# Fitting a minibinder to a Chryseobacterium NUMOD4 protein

A leucine near the C terminus of our target, a NUMOD4 domain-containing protein from Chryseobacterium, offers the starting minibinder both a backbone to pair with and a hydrophobic side chain to cover.

Target: MKLPTELDDEYINTVLSNLSLKDLPDEQWKLIEGFDNYAISSYGRVKSRERLVPLPNGGEQKILAKIMKPQVFRYFNKHLKAHFYNVRCNLSIEGKVYGKSTARLVYYHFVEKFDVDDLSFRISFKDENRFNVHFSNLEKVTTVALRNNVLNKGRGKKGNYQQAVHQYKVNGDFVASYENIYAASKILKINHTHILAVVNKKKNYRRNIPMVSKRLYTN

Starting binder: MIRIYAEITKKKIAVFFLERGDDVYELFEMLGFDSDEEVLEMISNMQETVNGLNDEEVDQFIEEMQNGF

Predicted complex (target, then binder):
Amino acid sequence: MKLPTELDDEYINTVLSNLSLKDLPDEQWKLIEGFDNYAISSYGRVKSRERLVPLPNGGEQKILAKIMKPQVFRYFNKHLKAHFYNVRCNLSIEGKVYGKSTARLVYYHFVEKFDVDDLSFRISFKDENRFNVHFSNLEKVTTVALRNNVLNKGRGKKGNYQQAVHQYKVNGDFVASYENIYAASKILKINHTHILAVVNKKKNYRRNIPMVSKRLYTN
Amino acid sequence: MIRIYAEITKKKIAVFFLERGDDVYELFEMLGFDSDEEVLEMISNMQETVNGLNDEEVDQFIEEMQNGF
Repeated sequence: MKLPTELDDEYINTVLSNLSLKDLPDEQWKLIEGFDNYAISSYGRVKSRERLVPLPNGGEQKILAKIMKPQVFRYFNKHLKAHFYNVRCNLSIEGKVYGKSTARLVYYHFVEKFDVDDLSFRISFKDENRFNVHFSNLEKVTTVALRNNVLNKGRGKKGNYQQAVHQYKVNGDFVASYENIYAASKILKINHTHILAVVNKKKNYRRNIPMVSKRLYTN
Repeated sequence: MIRIYAEITKKKIAVFFLERGDDVYELFEMLGFDSDEEVLEMISNMQETVNGLNDEEVDQFIEEMQNGF
């Protein structure tokens, strides 16, 4: 895995970049629920399992096990003016690819099962290093989320004043959600016009991306 | 109406965007990819997802992609 030099991290270099099938010290493996051809380790490595596939002529071909290369996603939080990172992986089933959060997979299989569709919480990192997806470093934190009308679908013509407002730490960790700008203003004791200015900048993207070499899209 | 696309920098960082009408939203960046095919596959998966969404669901999709859910 080739990452920018600013991402020179010990966990990346010693764990996530290790594509050898040899187990790391005390490494445990579990099948990923719903993806029988894949396993997740206690360190956050992902293995495509050994299997037999039929050949067109009636024989079988042995597909060898391999450690999957992890992906690193980077996010810019315009409210905090900071980047944060998530380690992810791609799992394939019946020709379709599913992107998964590695930290959520590790937590689910090695710490505590949860409803995968429940987004009222997130996985946090005890040492605040988002590359360290070892199960002992992971904890579940419940977000202070003000449920707006997402589940109701009857929210109607909500504008900038009705949009949910999300608060993040400098390292990108989520802190709280507020139902709207007025709720955030009341709790944070910040004038709502200052909050509105930040929200509006998110709507009107103007970031200059230096050194763009090409644009890709599908037809 | 909704278009997913990516811009790749000379440092091999893929920045993903959602375009809706005149509005453009930056979603996330992907690092450490080996080829343009990885980026195109990500675009295709996201495009399939948004093609079935109404405006409110697209707003939620944007929020989730921007916050790492």

That leucine, L216, meets the binder's first strand and first helix, while the binder's third strand runs along target V72 to R74. Every structure and effect here comes from computational prediction, with nothing measured. Each variant is built on and compared with the template, the best design so far. Mutations are always in the binder.

## 1. F17M+D59E

F17, on strand 2, rests against target I209; D59, on helix 2, has no lasting contact. The pair is expected to hurt badly, and no reliable complex emerges. Losing the rigid ring over I209 seems likelier to matter than lengthening an acid, though the two are not separated.

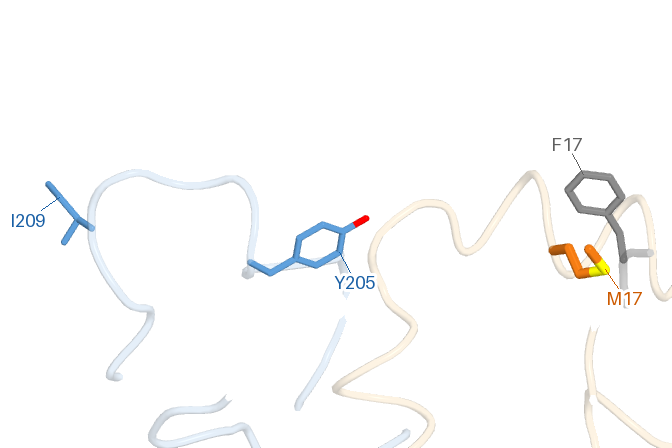
F17M near target Y205 and I209, with the old side chain gray, the new one orange and target residues blue. Only one of the repeated predictions is pictured each time, with dashes for its possible hydrogen bonds; some don't hold up in repeat predictions, and the text doesn't count them.

## 2. D34Q+Q66W

Loop residue D34 forms a salt bridge with target K69, and Q66 on helix 2 grazes target Y75. This is expected to hurt severely, leaving the placement uncertain. Glutamine gives up the charge pairing, and tryptophan may be too bulky; either could be responsible.

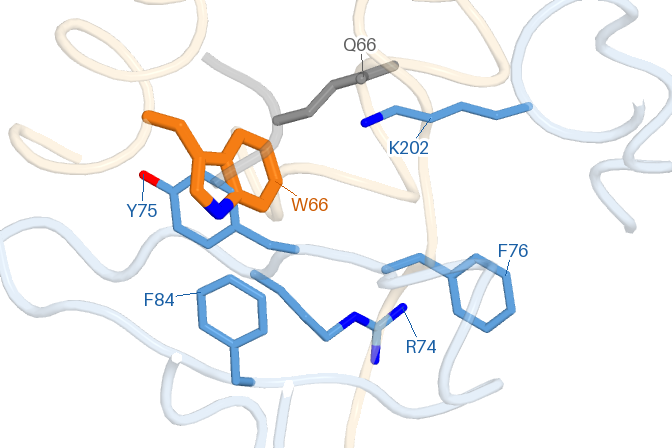
Q66W overlaid on the template's pose, near target Y75, F76 and F84.

## 3. L40F+E63G

L40, on helix 1, helps cover target L216, while E63 on helix 2 makes no steady contact. Little change is expected, so the template stays. F40 only brushes target Y217 and T218, and G63 remains unengaged. Neighboring binder residues probably cover L216 well enough.

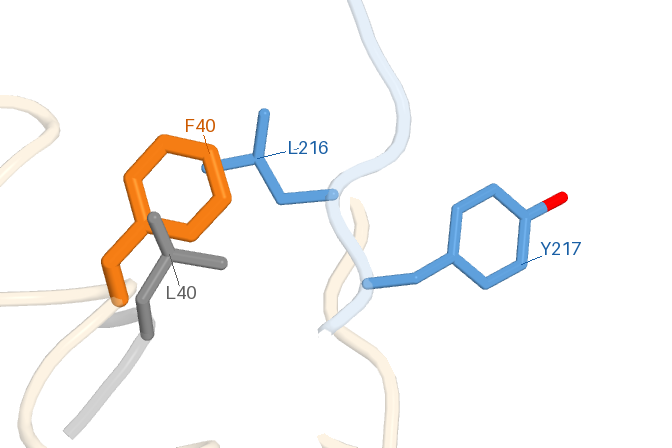
L40F beside target L216 and Y217.

## 4. E29K+G68F

E29, on strand 3, pairs its backbone with target R74, lies against that side chain, and forms salt bridges with target R74 and R207. The backbone of loop residue G68 hydrogen-bonds to target N86. These mutations are expected to hurt greatly, with no dependable pose. Lysine would face positive charges, and phenylalanine may crowd the loop.

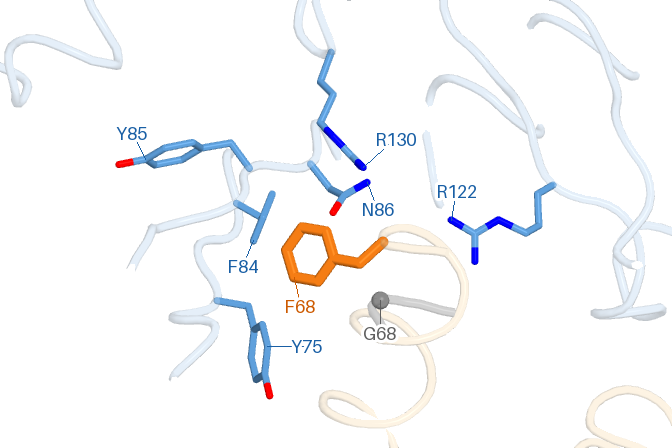
G68F near target Y75, F84 and N86.

## 5. I43D+Q60Y

I43, on helix 1, contacts target L216, Y217 and T218; Q60 on helix 2 has no regular partner. The model cannot settle this variant on the target, and it is expected to hurt heavily. I suspect the cost of putting a charge against L216, although tyrosine may contribute.

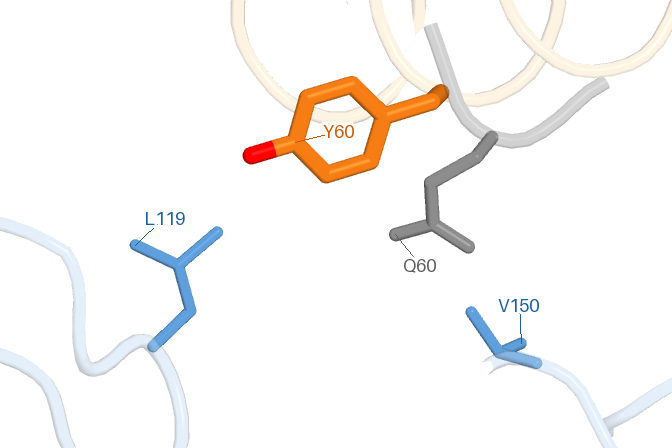
Q60Y overlaid on the template's pose, near target L119 and V150.

## 6. A6G+E26S

A6, on strand 1, pairs its backbone with target L216, and E26 on strand 3 makes a salt bridge to target R207. Together they are expected to hurt a great deal, giving no trustworthy complex. Glycine can make the same backbone bond, but its flexibility may loosen the strand. The lost salt bridge need not be the cause.

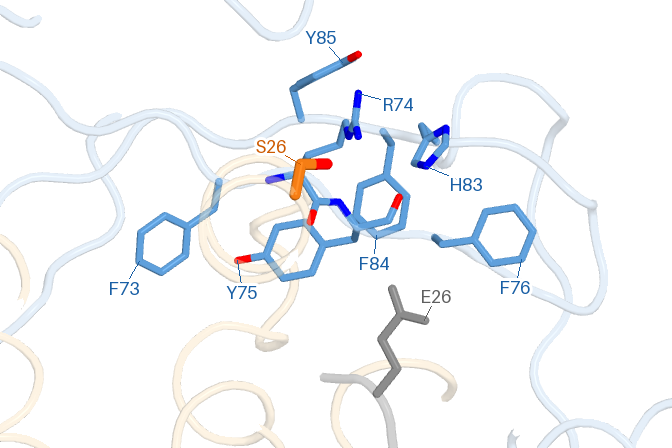
E26S overlaid on the template's pose, with target F73, R74 and Y75.

## 7. Y5S+E7V

On strand 1, Y5 lies against target R215 and Y217, while E7 contacts target V212 and R215, pairing with the arginine's charge. The substitutions are expected to hurt badly, and the pose becomes unreliable. Removing both the ring and the acid plausibly leaves R215 poorly matched.

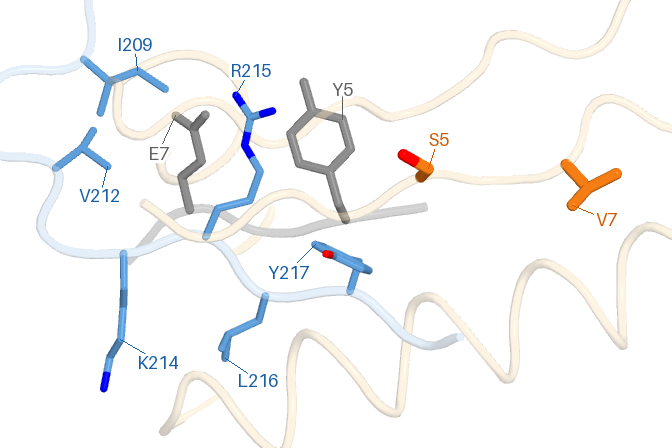
Y5S+E7V overlaid on the template's pose, near target V212, R215 and Y217.

## 8. I8Y+F33Y

I8, on strand 1, makes backbone bonds with target S213 and K214 and nestles against K214 and L216. Loop residue F33 only skims target K69. Here the change is expected to hurt severely, with no convincing placement. Tyrosine may be too large at position 8, though the hydroxyl at 33 cannot be excluded.

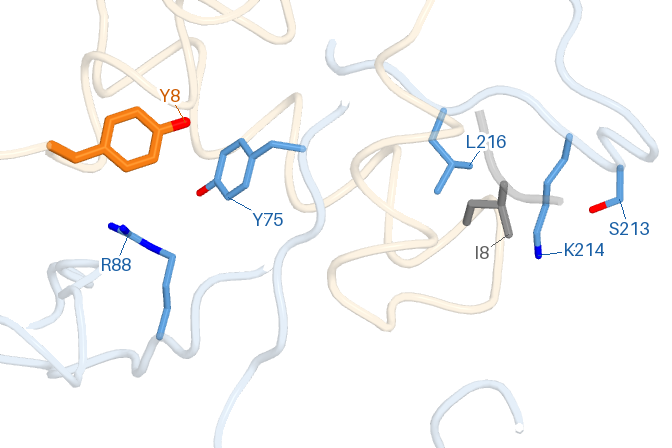
I8Y overlaid on the template's pose, near target S213, K214 and L216.

## 9. M30F+N67E

M30, on strand 3, sits against target F73, and N67 on helix 2 grazes target Y75. This pair is expected to help greatly and becomes the template. F30 contacts target Q71 as well as F73, and E67 forms a salt bridge with target K201. Binder L31 and D36 also gain packing against target V72 and K214, respectively. A broader aromatic surface and an acid facing a basic region both make sense, but neither is tested alone.

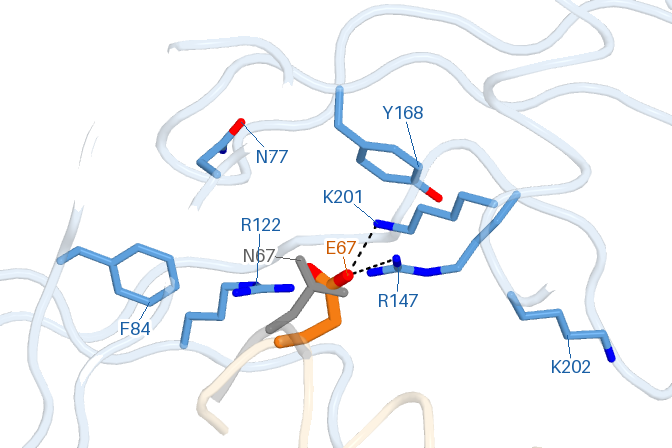
N67E among target R122, R147, K201 and K202.

## 10. L31F+G32Q

L31, on strand 3, contacts target P4, V72 and R74 and pairs with the V72 backbone. The backbone of loop residue G32 bonds to target K69. The variant is expected to hurt substantially. Those backbone bonds survive, F31 trades V72 packing for target L7, and Q32 reaches target L3. However, binder E38 loses its salt bridge to K69, and D36 its packing on target K214. The added bulk may displace neighboring contacts.

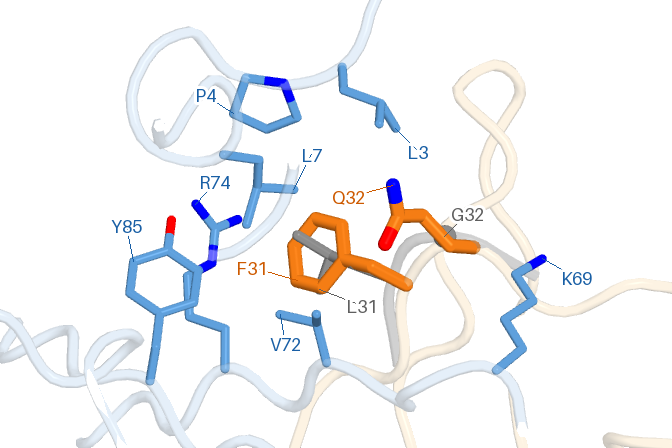
L31F+G32Q near target L3, P4, L7, K69 and V72.

## 11. M42N+M65E

M42, on helix 1, lies against target Q71 and F73; M65 on helix 2 scarcely reaches target Y75. Replacing them is expected to help, and both mutations enter the template. N42 hydrogen-bonds to target Q71 and N90, while E65 stays marginal. Binder E41 gains contacts with target N90 and V97, and E48 with target K96, though V24 loses a bond to target N204 and L31 its packing on target V72. Matching the target's amides with another amide is a plausible explanation, without ruling out E65.

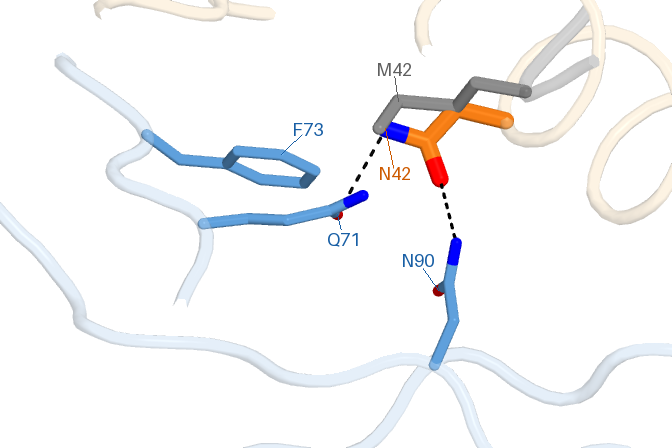
M42N beside target Q71, F73 and N90.

## 12. D36R+E64Q

D36, on helix 1, forms a salt bridge with target K214 and touches L216. E64, on helix 2, rests on target L119. The combination is expected to hurt. Q64 keeps its contact, but R36 loses the salt bridge and hardly reaches L216. Binder I8, K10 and F17 lose interactions with target K214, M211 and I209, respectively, while helix 2 picks up target Y161, Y182 and H192. Charge reversal may shift the binder away from the C-terminal strand.

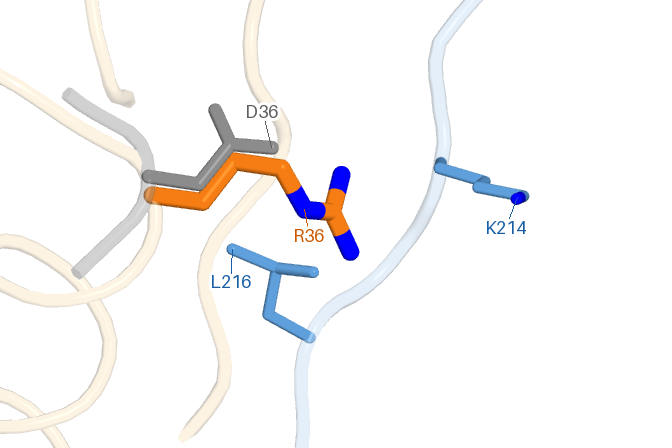
D36R near target K214 and L216.

## 13. E67N+F69R

In this template, E67 on helix 2 pairs with target R122, and terminal F69 lies against target L119 and R122. The result is expected to be roughly neutral and is not kept. N67 merely brushes target Y75 and F84, R69 sits against the like-charged R122, and binder E48 leaves target K96. The contacts do not explain this tolerance, but the E67 salt bridge looks dispensable here.

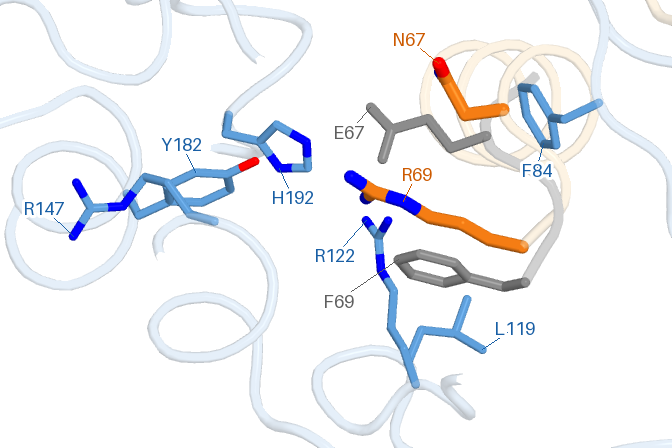
E67N+F69R near target F84, L119 and R122.

## 14. I8S+E26Y

I8 bonds to target S213 and K214 through its backbone and covers K214 and L216; E26 lies along target R207 in a salt bridge. No real change is expected, and the template stands. S8 keeps the backbone bonds without the packing, and Y26 finds target Y205. Binder K10 leaves target M211, and L40 leaves L216. Position 8 apparently accepts shrinking more readily than enlargement, and Y26 may offset some losses.

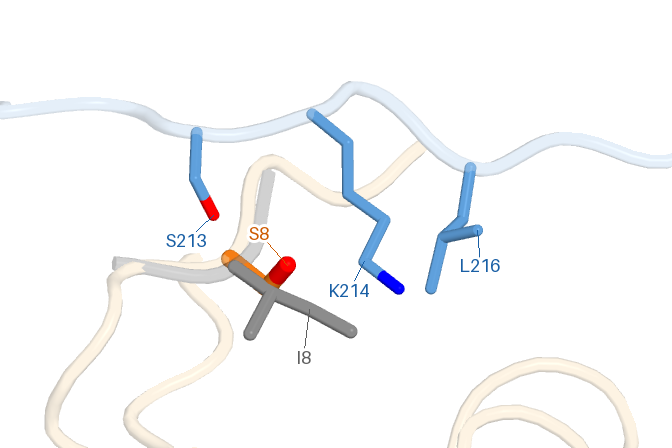
I8S beside target S213, K214 and L216.

## 15. K10V+N42Y

Loop residue K10 contacts target M211 through backbone bonding and packing, while N42 bonds to target Q71 and N90. This is expected to hurt badly, and no credible pose remains. Tyrosine may overfill a space that accepts methionine or asparagine, or branched valine may distort the loop.

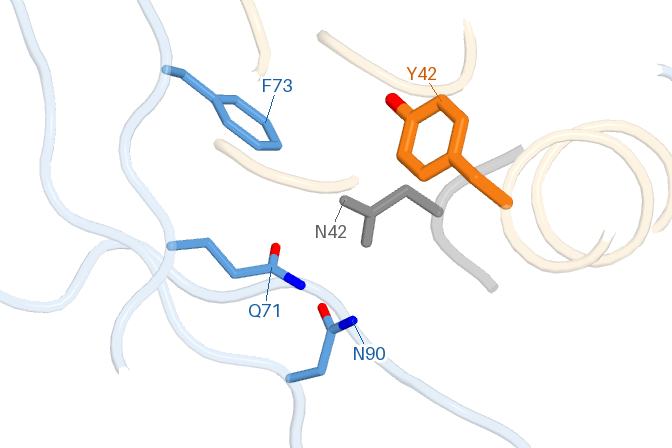
N42Y overlaid on the template's pose, near target Q71, F73 and N90.

## 16. F28L+E29Q

On strand 3, F28 lies against target F73 and Y75, and E29 engages both the backbone and the charge of target R74. Though conservative, the mutations are expected to hurt greatly, leaving the complex ill-defined. Both variants that remove E29's charge fare poorly, which suggests it matters, but each has another mutation, here the loss of a ring.

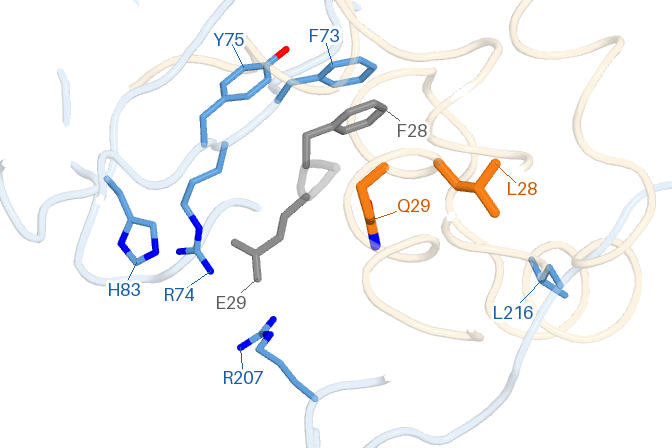
F28L+E29Q overlaid on the template's pose, near target F73, R74 and Y75.

## 17. E41L+E67W

E41, on helix 1, bonds to target N90 and touches V97; E67 pairs with target R122. These changes are expected to hurt. L41 keeps only the V97 contact, and W67 meets target N77. Binder N42 loses its bond to target Q71 and E48 its contact with target K96, despite gains by L31 at target V72 and N45 at target V97. Since variant 13 tolerates losing the R122 bridge, the weakened polar network or tryptophan's bulk seems the likelier cause.

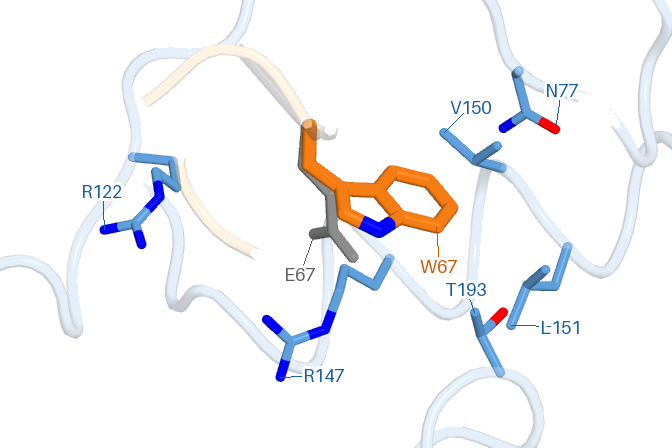
E67W near target N77, R122 and R147.

## What this target wants

The best design is variant 11, carrying M30F+M42N+M65E+N67E. Its interface is confidently modelled, and it is predicted to bind far better than the start.

Final binder: MIRIYAEITKKKIAVFFLERGDDVYELFEFLGFDSDEEVLENISNMQETVNGLNDEEVDQFIEEEQEGF

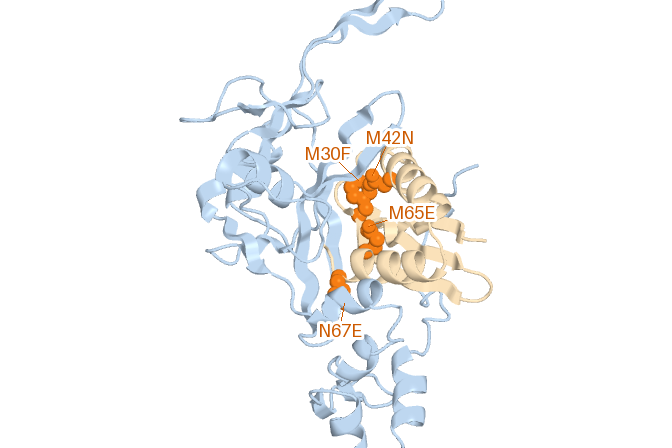
The final complex, with the target pale blue, the binder pale orange and side chains that differ from the start as orange spheres.

The predictions favor backbone pairing along both target strands: binder positions 6 and 8 with S213 to L216, and 29 and 31 with V72 to R74. Around these, they favor aromatic binder residues at 5, 17, 28 and 30, and a hydrophobic residue at 43 over target L216. Acids at binder 7, 29, 34 and 36 suit target R215, R74, K69 and K214, respectively, while polar E41 and N42 suit the target's N90 and Q71.

They disfavor reversing those charges, placing glycine at binder position 6, or adding bulk at 8, 31, 32, 42 and 68. Binder positions 26, 40, 63, 67 and 69 each tolerate some change. Because the mutations come in pairs, every single-position preference remains an inference.